Side-chain changes in a minibinder against an Actinomycetota cyclase

The starting design was a 64-residue minibinder whose N-terminal loop and first two helices lay against loop, strand and helical segments of its target, a cyclase from Actinomycetota. All structures and effects described here were predicted by modelling, and none was checked by experiment.

Target sequence: MPIFEGSIDIDVPIEAVFAFHLDTRNVPSVTPPTQQVTEIEGTFPLVLGAEVQMMIRQDPIPTAQPWKIRVTALEEPTLIVDELFDNPNFVHFIHTHRFAPNATGGTTLTDHIDWEMPNSMAGRMATPIAKGILEKVFTARQERTKALLEAEHAGSV

Starting binder sequence: MPLSRPEFYIALAEYLYEKGDLDQFVELMLAIYRENADAVRAFFRRHPRLYREFLRLYRRARRR

In the binder's loop, Pro2 met target Pro66, and Leu3 made a backbone hydrogen bond to target Gln65. On helix 1, Arg5 hydrogen-bonded to the backbone of target Pro88, while Phe8, Tyr9, Leu12, Tyr15 and Leu16 covered a largely nonpolar surface that included target Pro60, Ile61, Ala126 and Ile129. On helix 2, Glu27, Leu28 and Ala31 faced target Met121, Ala122 and Met125. Each round altered the working design, the best binder found up to that point.

In round 1, Tyr15→Met was predicted to diminish binding sharply. Methionine still reached target Pro60 and Ile129 from helix 1, but binder Leu12 lost target Ile61. A thin, flexible chain may cover this patch less well than a flat ring.

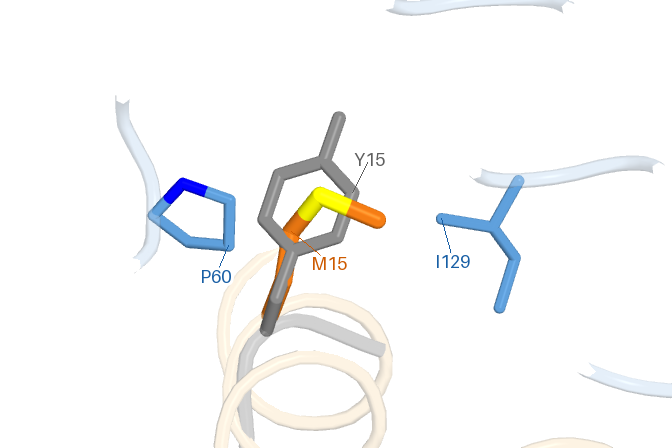
Tyr15→Met beside target Pro60 and Ile129, with the old side chain gray, the new one orange and target residues blue. In every panel, a dashed line is a polar contact in that particular model; the discussion ignores those that don't recur across predictions.

Round 2 introduced Leu16→Phe, which underperformed in silico. The ring touched target Ile129 as leucine had, but binder Tyr15 lost that residue, and target Ile61 traded binder Leu12 for Ala11. The rigid bulk may have shifted helix 1.

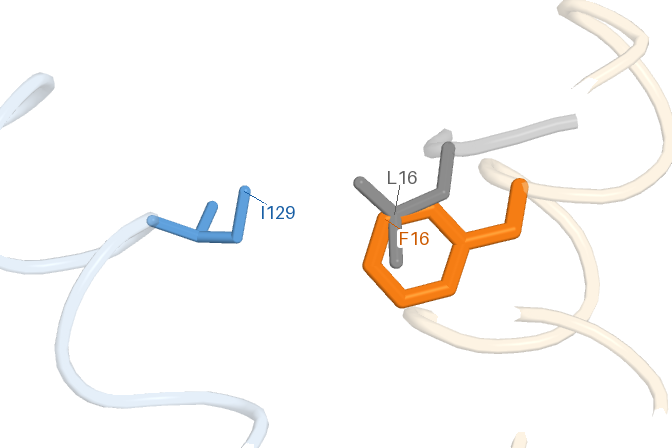
Leu16→Phe beside target Ile129.

The round 3 variant, Arg5→Glu/Leu28→Trp, was expected to be a much weaker binder and could not be placed reliably on the target. Glutamate cannot donate arginine's hydrogen bond to the backbone of target Pro88, and tryptophan may be too large for leucine's place against target Ala122 and Met125. Either could have been responsible.

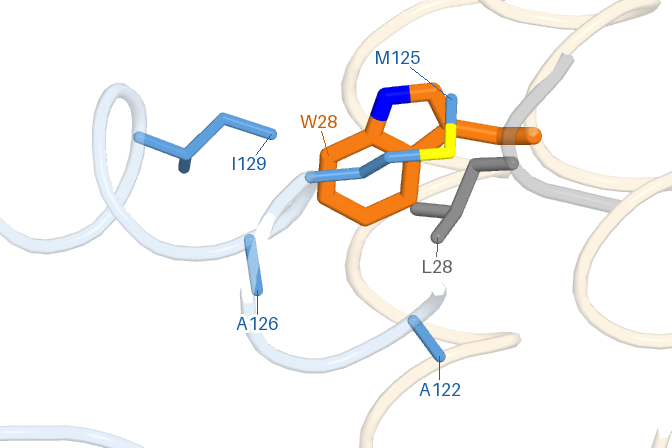
Leu28→Trp with target Ala122, Met125, Ala126 and Ile129.

With Leu12→Ile/Tyr15→Arg in round 4, predicted affinity decreased greatly. Leu12 had spanned target Pro60, Ile61, Ala126 and Ile129, whereas isoleucine, which branches nearer the backbone, retained only Ile129. Arg15 kept target Pro60 but lost Ile129. Both changes thinned the nonpolar contact, and their effects could not be separated.

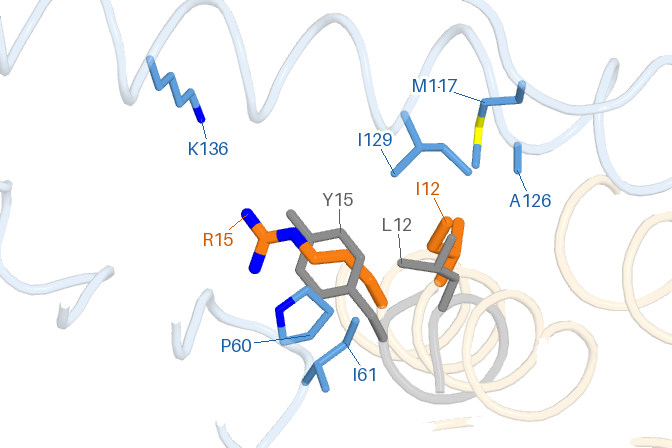
Leu12→Ile/Tyr15→Arg with target Pro60, Ile61, Met117, Ala126, Ile129 and Lys136.

In round 5, Leu12→Tyr/Glu35→Ser underperformed badly in silico, and its binding mode was uncertain. Glu35, on helix 2, had only grazed target Ser120 and Ala122, while Leu12 sat at the centre of the interface. Crowding by tyrosine was a plausible cause, although the serine could not be excluded.

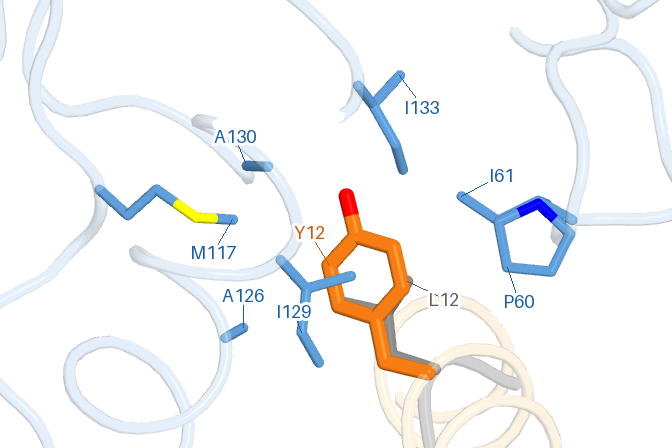
Leu12→Tyr with target Pro60, Ile61, Met117, Ala126, Ile129, Ala130 and Ile133.

Round 6 brought Leu3→Gln, which was predicted to diminish binding. Leucine had rested against target Gln65 and bonded to it through the backbone, but glutamine made no lasting contact, and binder Arg5 lost target Pro118. A nonpolar side chain may help hold this loop against the target strand.

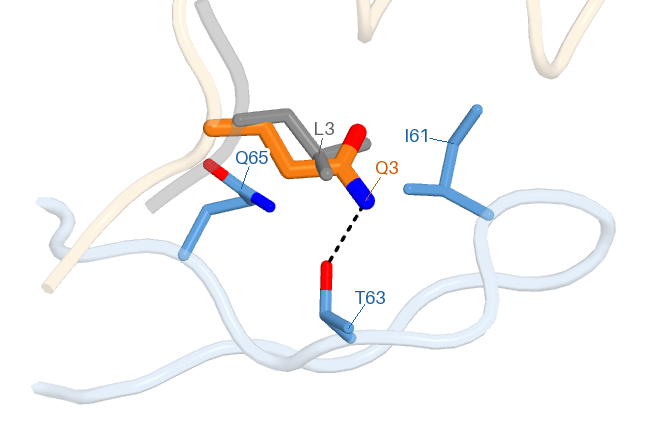
Leu3→Gln with target Ile61, Thr63 and Gln65.

For Leu3→Asn in round 7, predicted affinity decreased steeply. Asparagine left target Gln65 for Pro88, binder Pro2 came off target Pro66, and binder Leu12 lost target Ile129. This polar replacement also appeared to unseat the loop, with effects extending into helix 1.

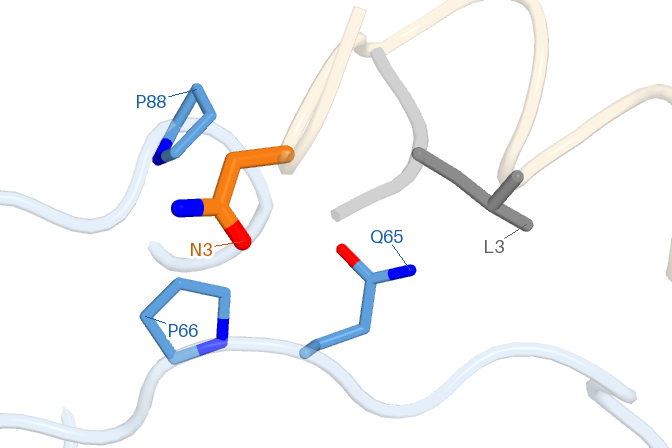
Leu3→Asn with target Gln65, Pro66 and Pro88, the old binder superimposed on the new pose.

Round 8 tested Met1→Tyr/Leu12→Trp, expected to be a far weaker binder. No dependable placement emerged. The terminal Met1 had merely brushed target Thr63, so a large ring in Leu12's central position was the likelier cause, though it was not tested alone.

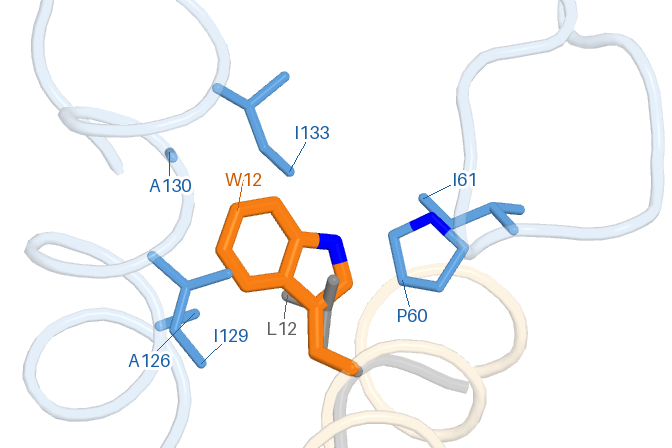
Leu12→Trp with target Pro60, Ile61, Ala126, Ile129, Ala130 and Ile133.

In round 9, Phe8→Met/Leu16→Met was predicted to boost binding, and it became the working design. Like phenylalanine, Met8 touched target Ile61 and Asn89, but it exchanged target Met117 for Gln65, where binder Leu3 now kept only its backbone bond. Met16 stayed against target Ile129. Flexible, unbranched chains may have let helix 1 settle more comfortably, but neither change could be credited individually.

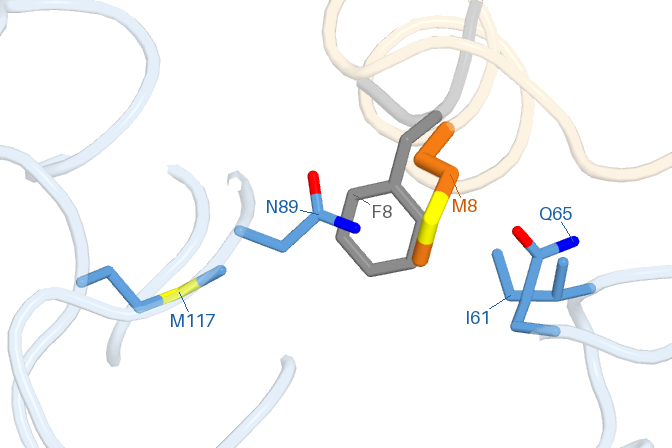
Phe8→Met with target Ile61, Gln65, Asn89 and Met117.

Round 10 made the change Met8→Ile, and predicted affinity decreased markedly. Isoleucine kept target Ile61 and Gln65 but missed Asn89. Although binder Tyr9 gained target Met117, binder Pro2 lost target Pro66, and the hydrogen bonds of binder Leu3 and Arg5 disappeared. The shorter, branched side chain seemed to disturb the whole N-terminal attachment.

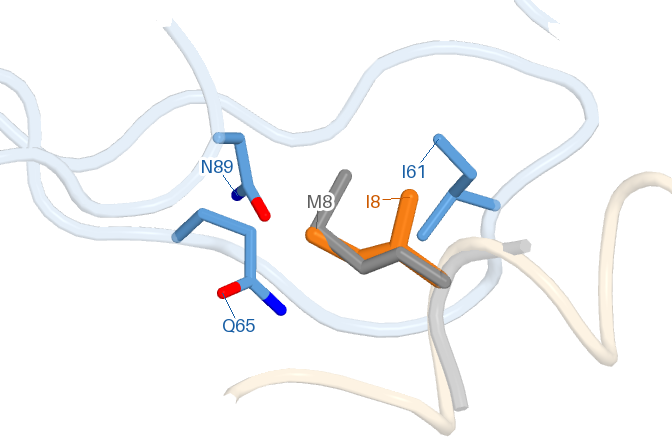
Met8→Ile with target Ile61, Gln65 and Asn89.

In round 11, Leu28→Tyr underperformed in silico. Tyrosine preserved leucine's contacts with target Ala122 and Met125 and added a hydrogen bond to the Ala122 backbone, while binder Tyr15 lost target Ile129. The new bond may not have repaid the cost of taking a hydroxyl out of water into nonpolar surroundings.

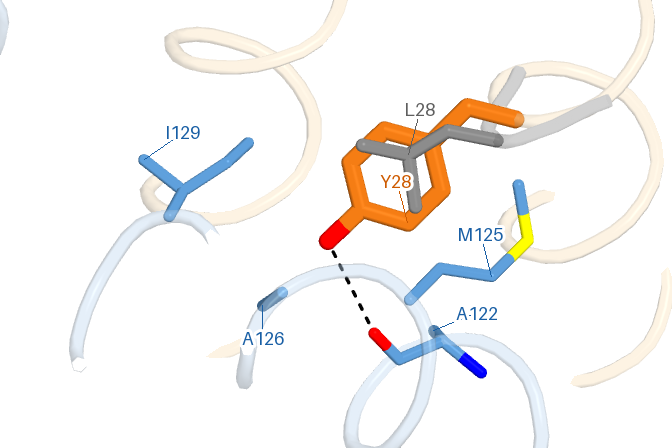
Leu28→Tyr with target Ala122, Met125, Ala126 and Ile129.

The round 12 variant, Gln24→Trp/Glu27→Met, was expected to be a weaker binder. On helix 2, Gln24 had scarcely reached target Met125, whereas tryptophan bonded to its backbone and lay against Met125, Pro128 and Ile129. Met27 kept glutamate's contact with Met125. Elsewhere, target Gln65 traded binder Met8 for Leu3, binder Tyr9 gained target Met117, and binder Glu35 lost a hydrogen bond that the working design made to the backbone of target Met121. Local gains may have been offset by these shifts or by removal of the glutamate.

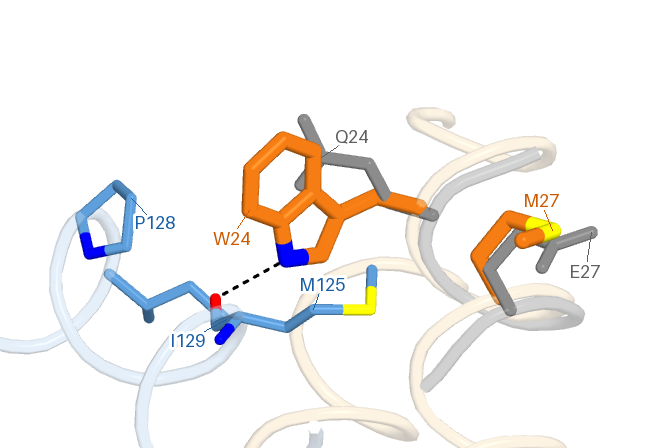
Gln24→Trp/Glu27→Met with target Met125, Pro128 and Ile129.

Leu28→Ile, in round 13, was predicted to diminish binding substantially. Isoleucine held target Met125 but not Ala122, and binder Met8 lost target Ile61 as binder Tyr9 gained target Met117. Branching close to the backbone probably left this site underfilled.

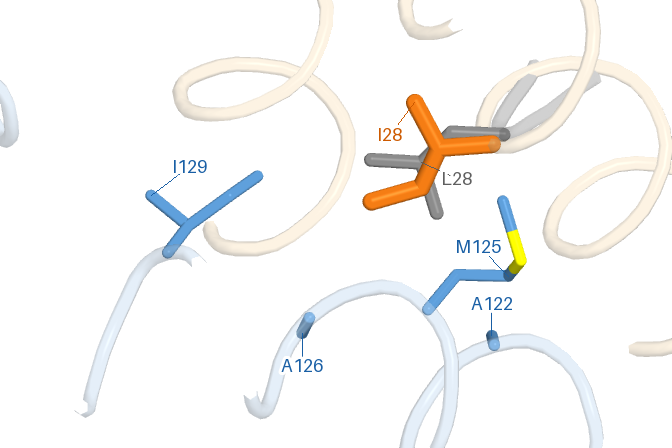
Leu28→Ile with target Ala122, Met125, Ala126 and Ile129.

Round 14 combined Glu27→Met/Leu28→Tyr, and predicted affinity decreased sharply. Tyr28 again bonded to the backbone of target Ala122 and now also touched Ala126, but Met27 hardly met target Met125. Binder Leu3 regained side-chain contact with target Gln65, and binder Tyr15 again lost target Ile129. The drop exceeded that for tyrosine alone, suggesting an added cost from replacing Glu27.

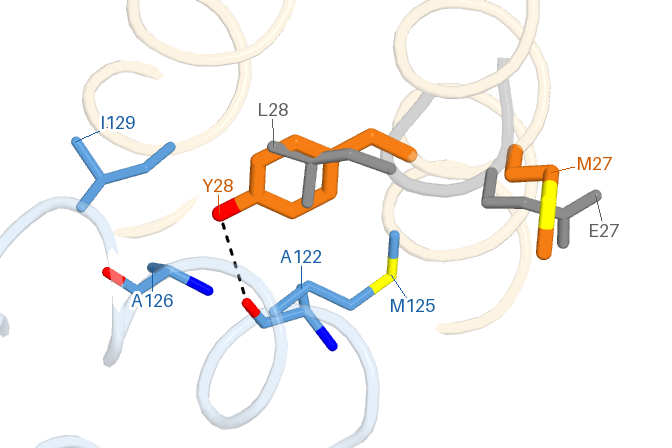
Glu27→Met/Leu28→Tyr with target Ala122, Met125, Ala126 and Ile129.

In round 15, Glu27→Leu underperformed by a wide margin in silico. Leucine lay against target Met125 just as glutamate had, so the contacts did not explain the result. The position may be exposed enough to favor a charged group, which would also fit both Met27 variants.

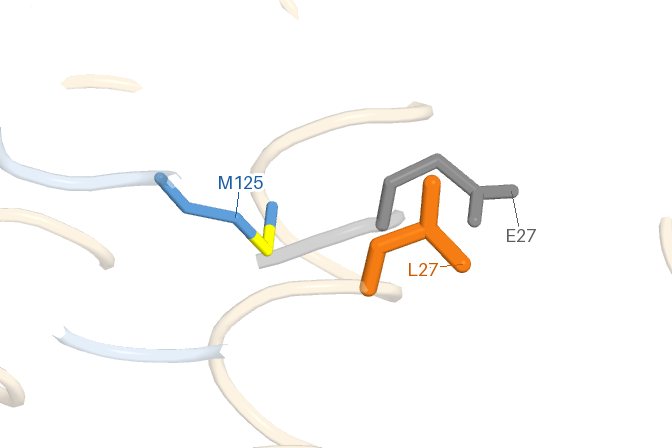
Glu27→Leu beside target Met125.

Round 16 introduced Leu28→Phe, which outperformed the working design in silico and replaced it, carrying Met8 and Met16 along. The ring kept target Ala122 and Met125 and extended to Ala126 and Ile129. It appeared to fill the space along the target helix better than leucine or isoleucine, without tyrosine's polar hydroxyl.

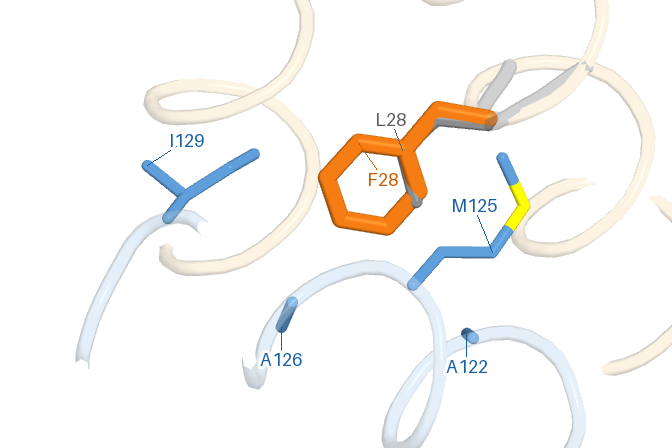
Leu28→Phe with target Ala122, Met125, Ala126 and Ile129.

In round 17, Phe28→Ile/Ile32→Lys was expected to be a much weaker binder, and its position on the target was unresolved. The changes removed the ring's broad contact and put a charge where Ile32 had lightly touched target Ala122. Isoleucine at position 28 had already fared poorly alone, so the lysine's share was unclear.

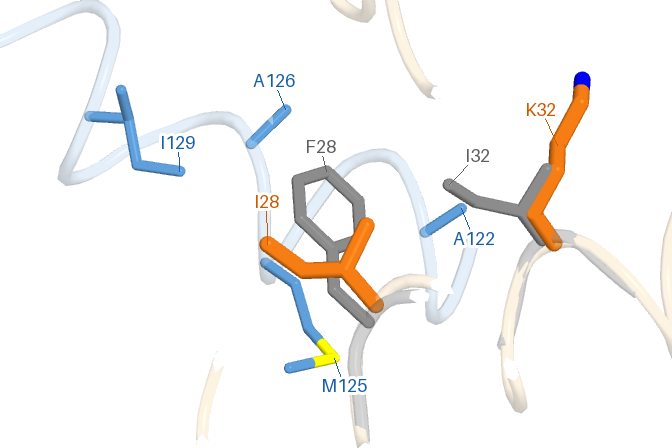
Phe28→Ile/Ile32→Lys with target Ala122, Met125, Ala126 and Ile129, the variant superimposed on the earlier design's pose.

Round 18 repeated Met8→Ile, now alongside Phe28, and it was predicted to diminish binding severely. Position 8 again lost target Asn89, and binder Pro2, Leu3 and Arg5 suffered the same losses as before. New contacts from binder Ser4, Tyr9 and Ala11 to target Pro88, Met117 and Ile61, respectively, evidently did not compensate.

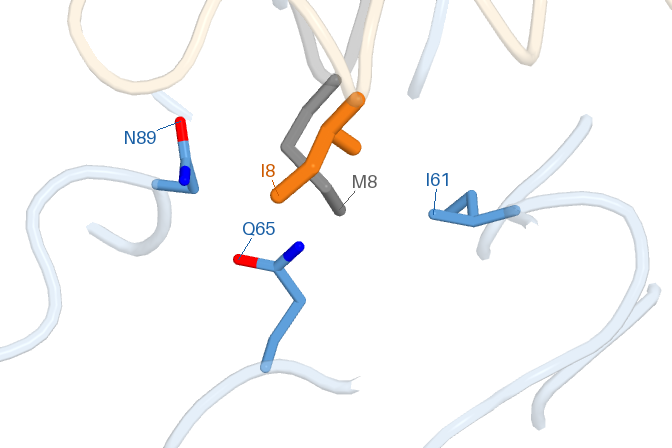
Met8→Ile with target Ile61, Gln65 and Asn89.

With Tyr15→Lys in round 19, predicted affinity decreased. Lysine retained target Pro60 but not Ile129, which also lost contact with binder Phe28. As with methionine and arginine, a flexible chain seemed a poor substitute for the ring.

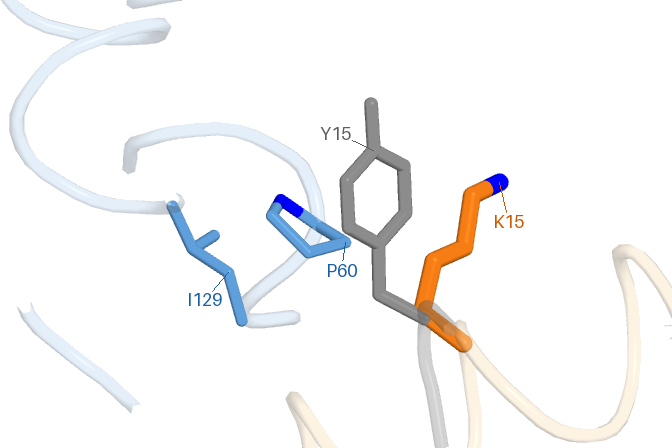
Tyr15→Lys beside target Pro60 and Ile129.

The best design overall was that of round 16, carrying Phe8→Met/Leu16→Met/Leu28→Phe. It was expected to be a stronger binder than the starting design, and its interface was modelled with confidence. In it, binder Glu35 hydrogen-bonded to target Ser120 and to the backbone of Met121 and Ala122.

Final binder sequence: MPLSRPEMYIALAEYMYEKGDLDQFVEFMLAIYRENADAVRAFFRRHPRLYREFLRLYRRARRR

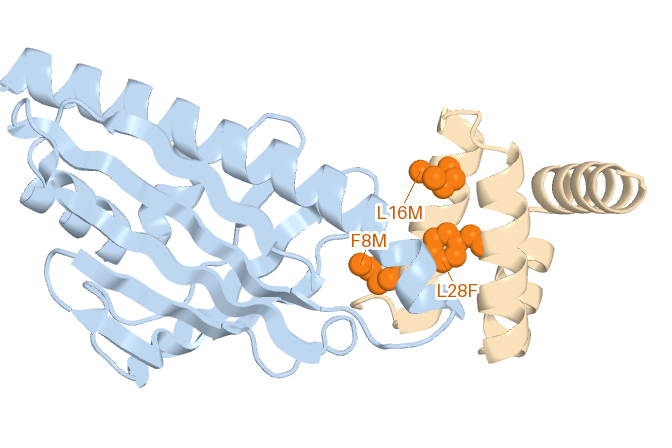
The final complex, with the target pale blue, the binder pale orange and side chains that differ from the start as orange spheres.

The predictions favored a closely fitted nonpolar core over target Pro60, Ile61 and the helical face from Ala122 to Ile129. On the binder, this meant leucine at central position 12, tyrosine at 15, phenylalanine at 28 and flexible methionines at 8 and 16, the last two supported only as a pair. Tyr9 and Ala31, never varied, completed the surface. Around this core, the favored design kept Leu3 at the target strand, Arg5 bonded to the backbone of target Pro88, Glu27 beside target Met125 and Glu35 at the start of the target helix.

The predictions disfavored polar residues at binder position 3, isoleucine at 8 or 28, flexible chains at 15, phenylalanine at 16, tyrosine at 28 and nonpolar replacements at 27. Isoleucine or large rings at 12 and tryptophan at 28 also fared poorly, though only in combination with other changes. Added contacts or hydrogen bonds did not by themselves raise predicted affinity, and the favored side chains appeared to be those that filled their sites while leaving the main neighboring interactions in place.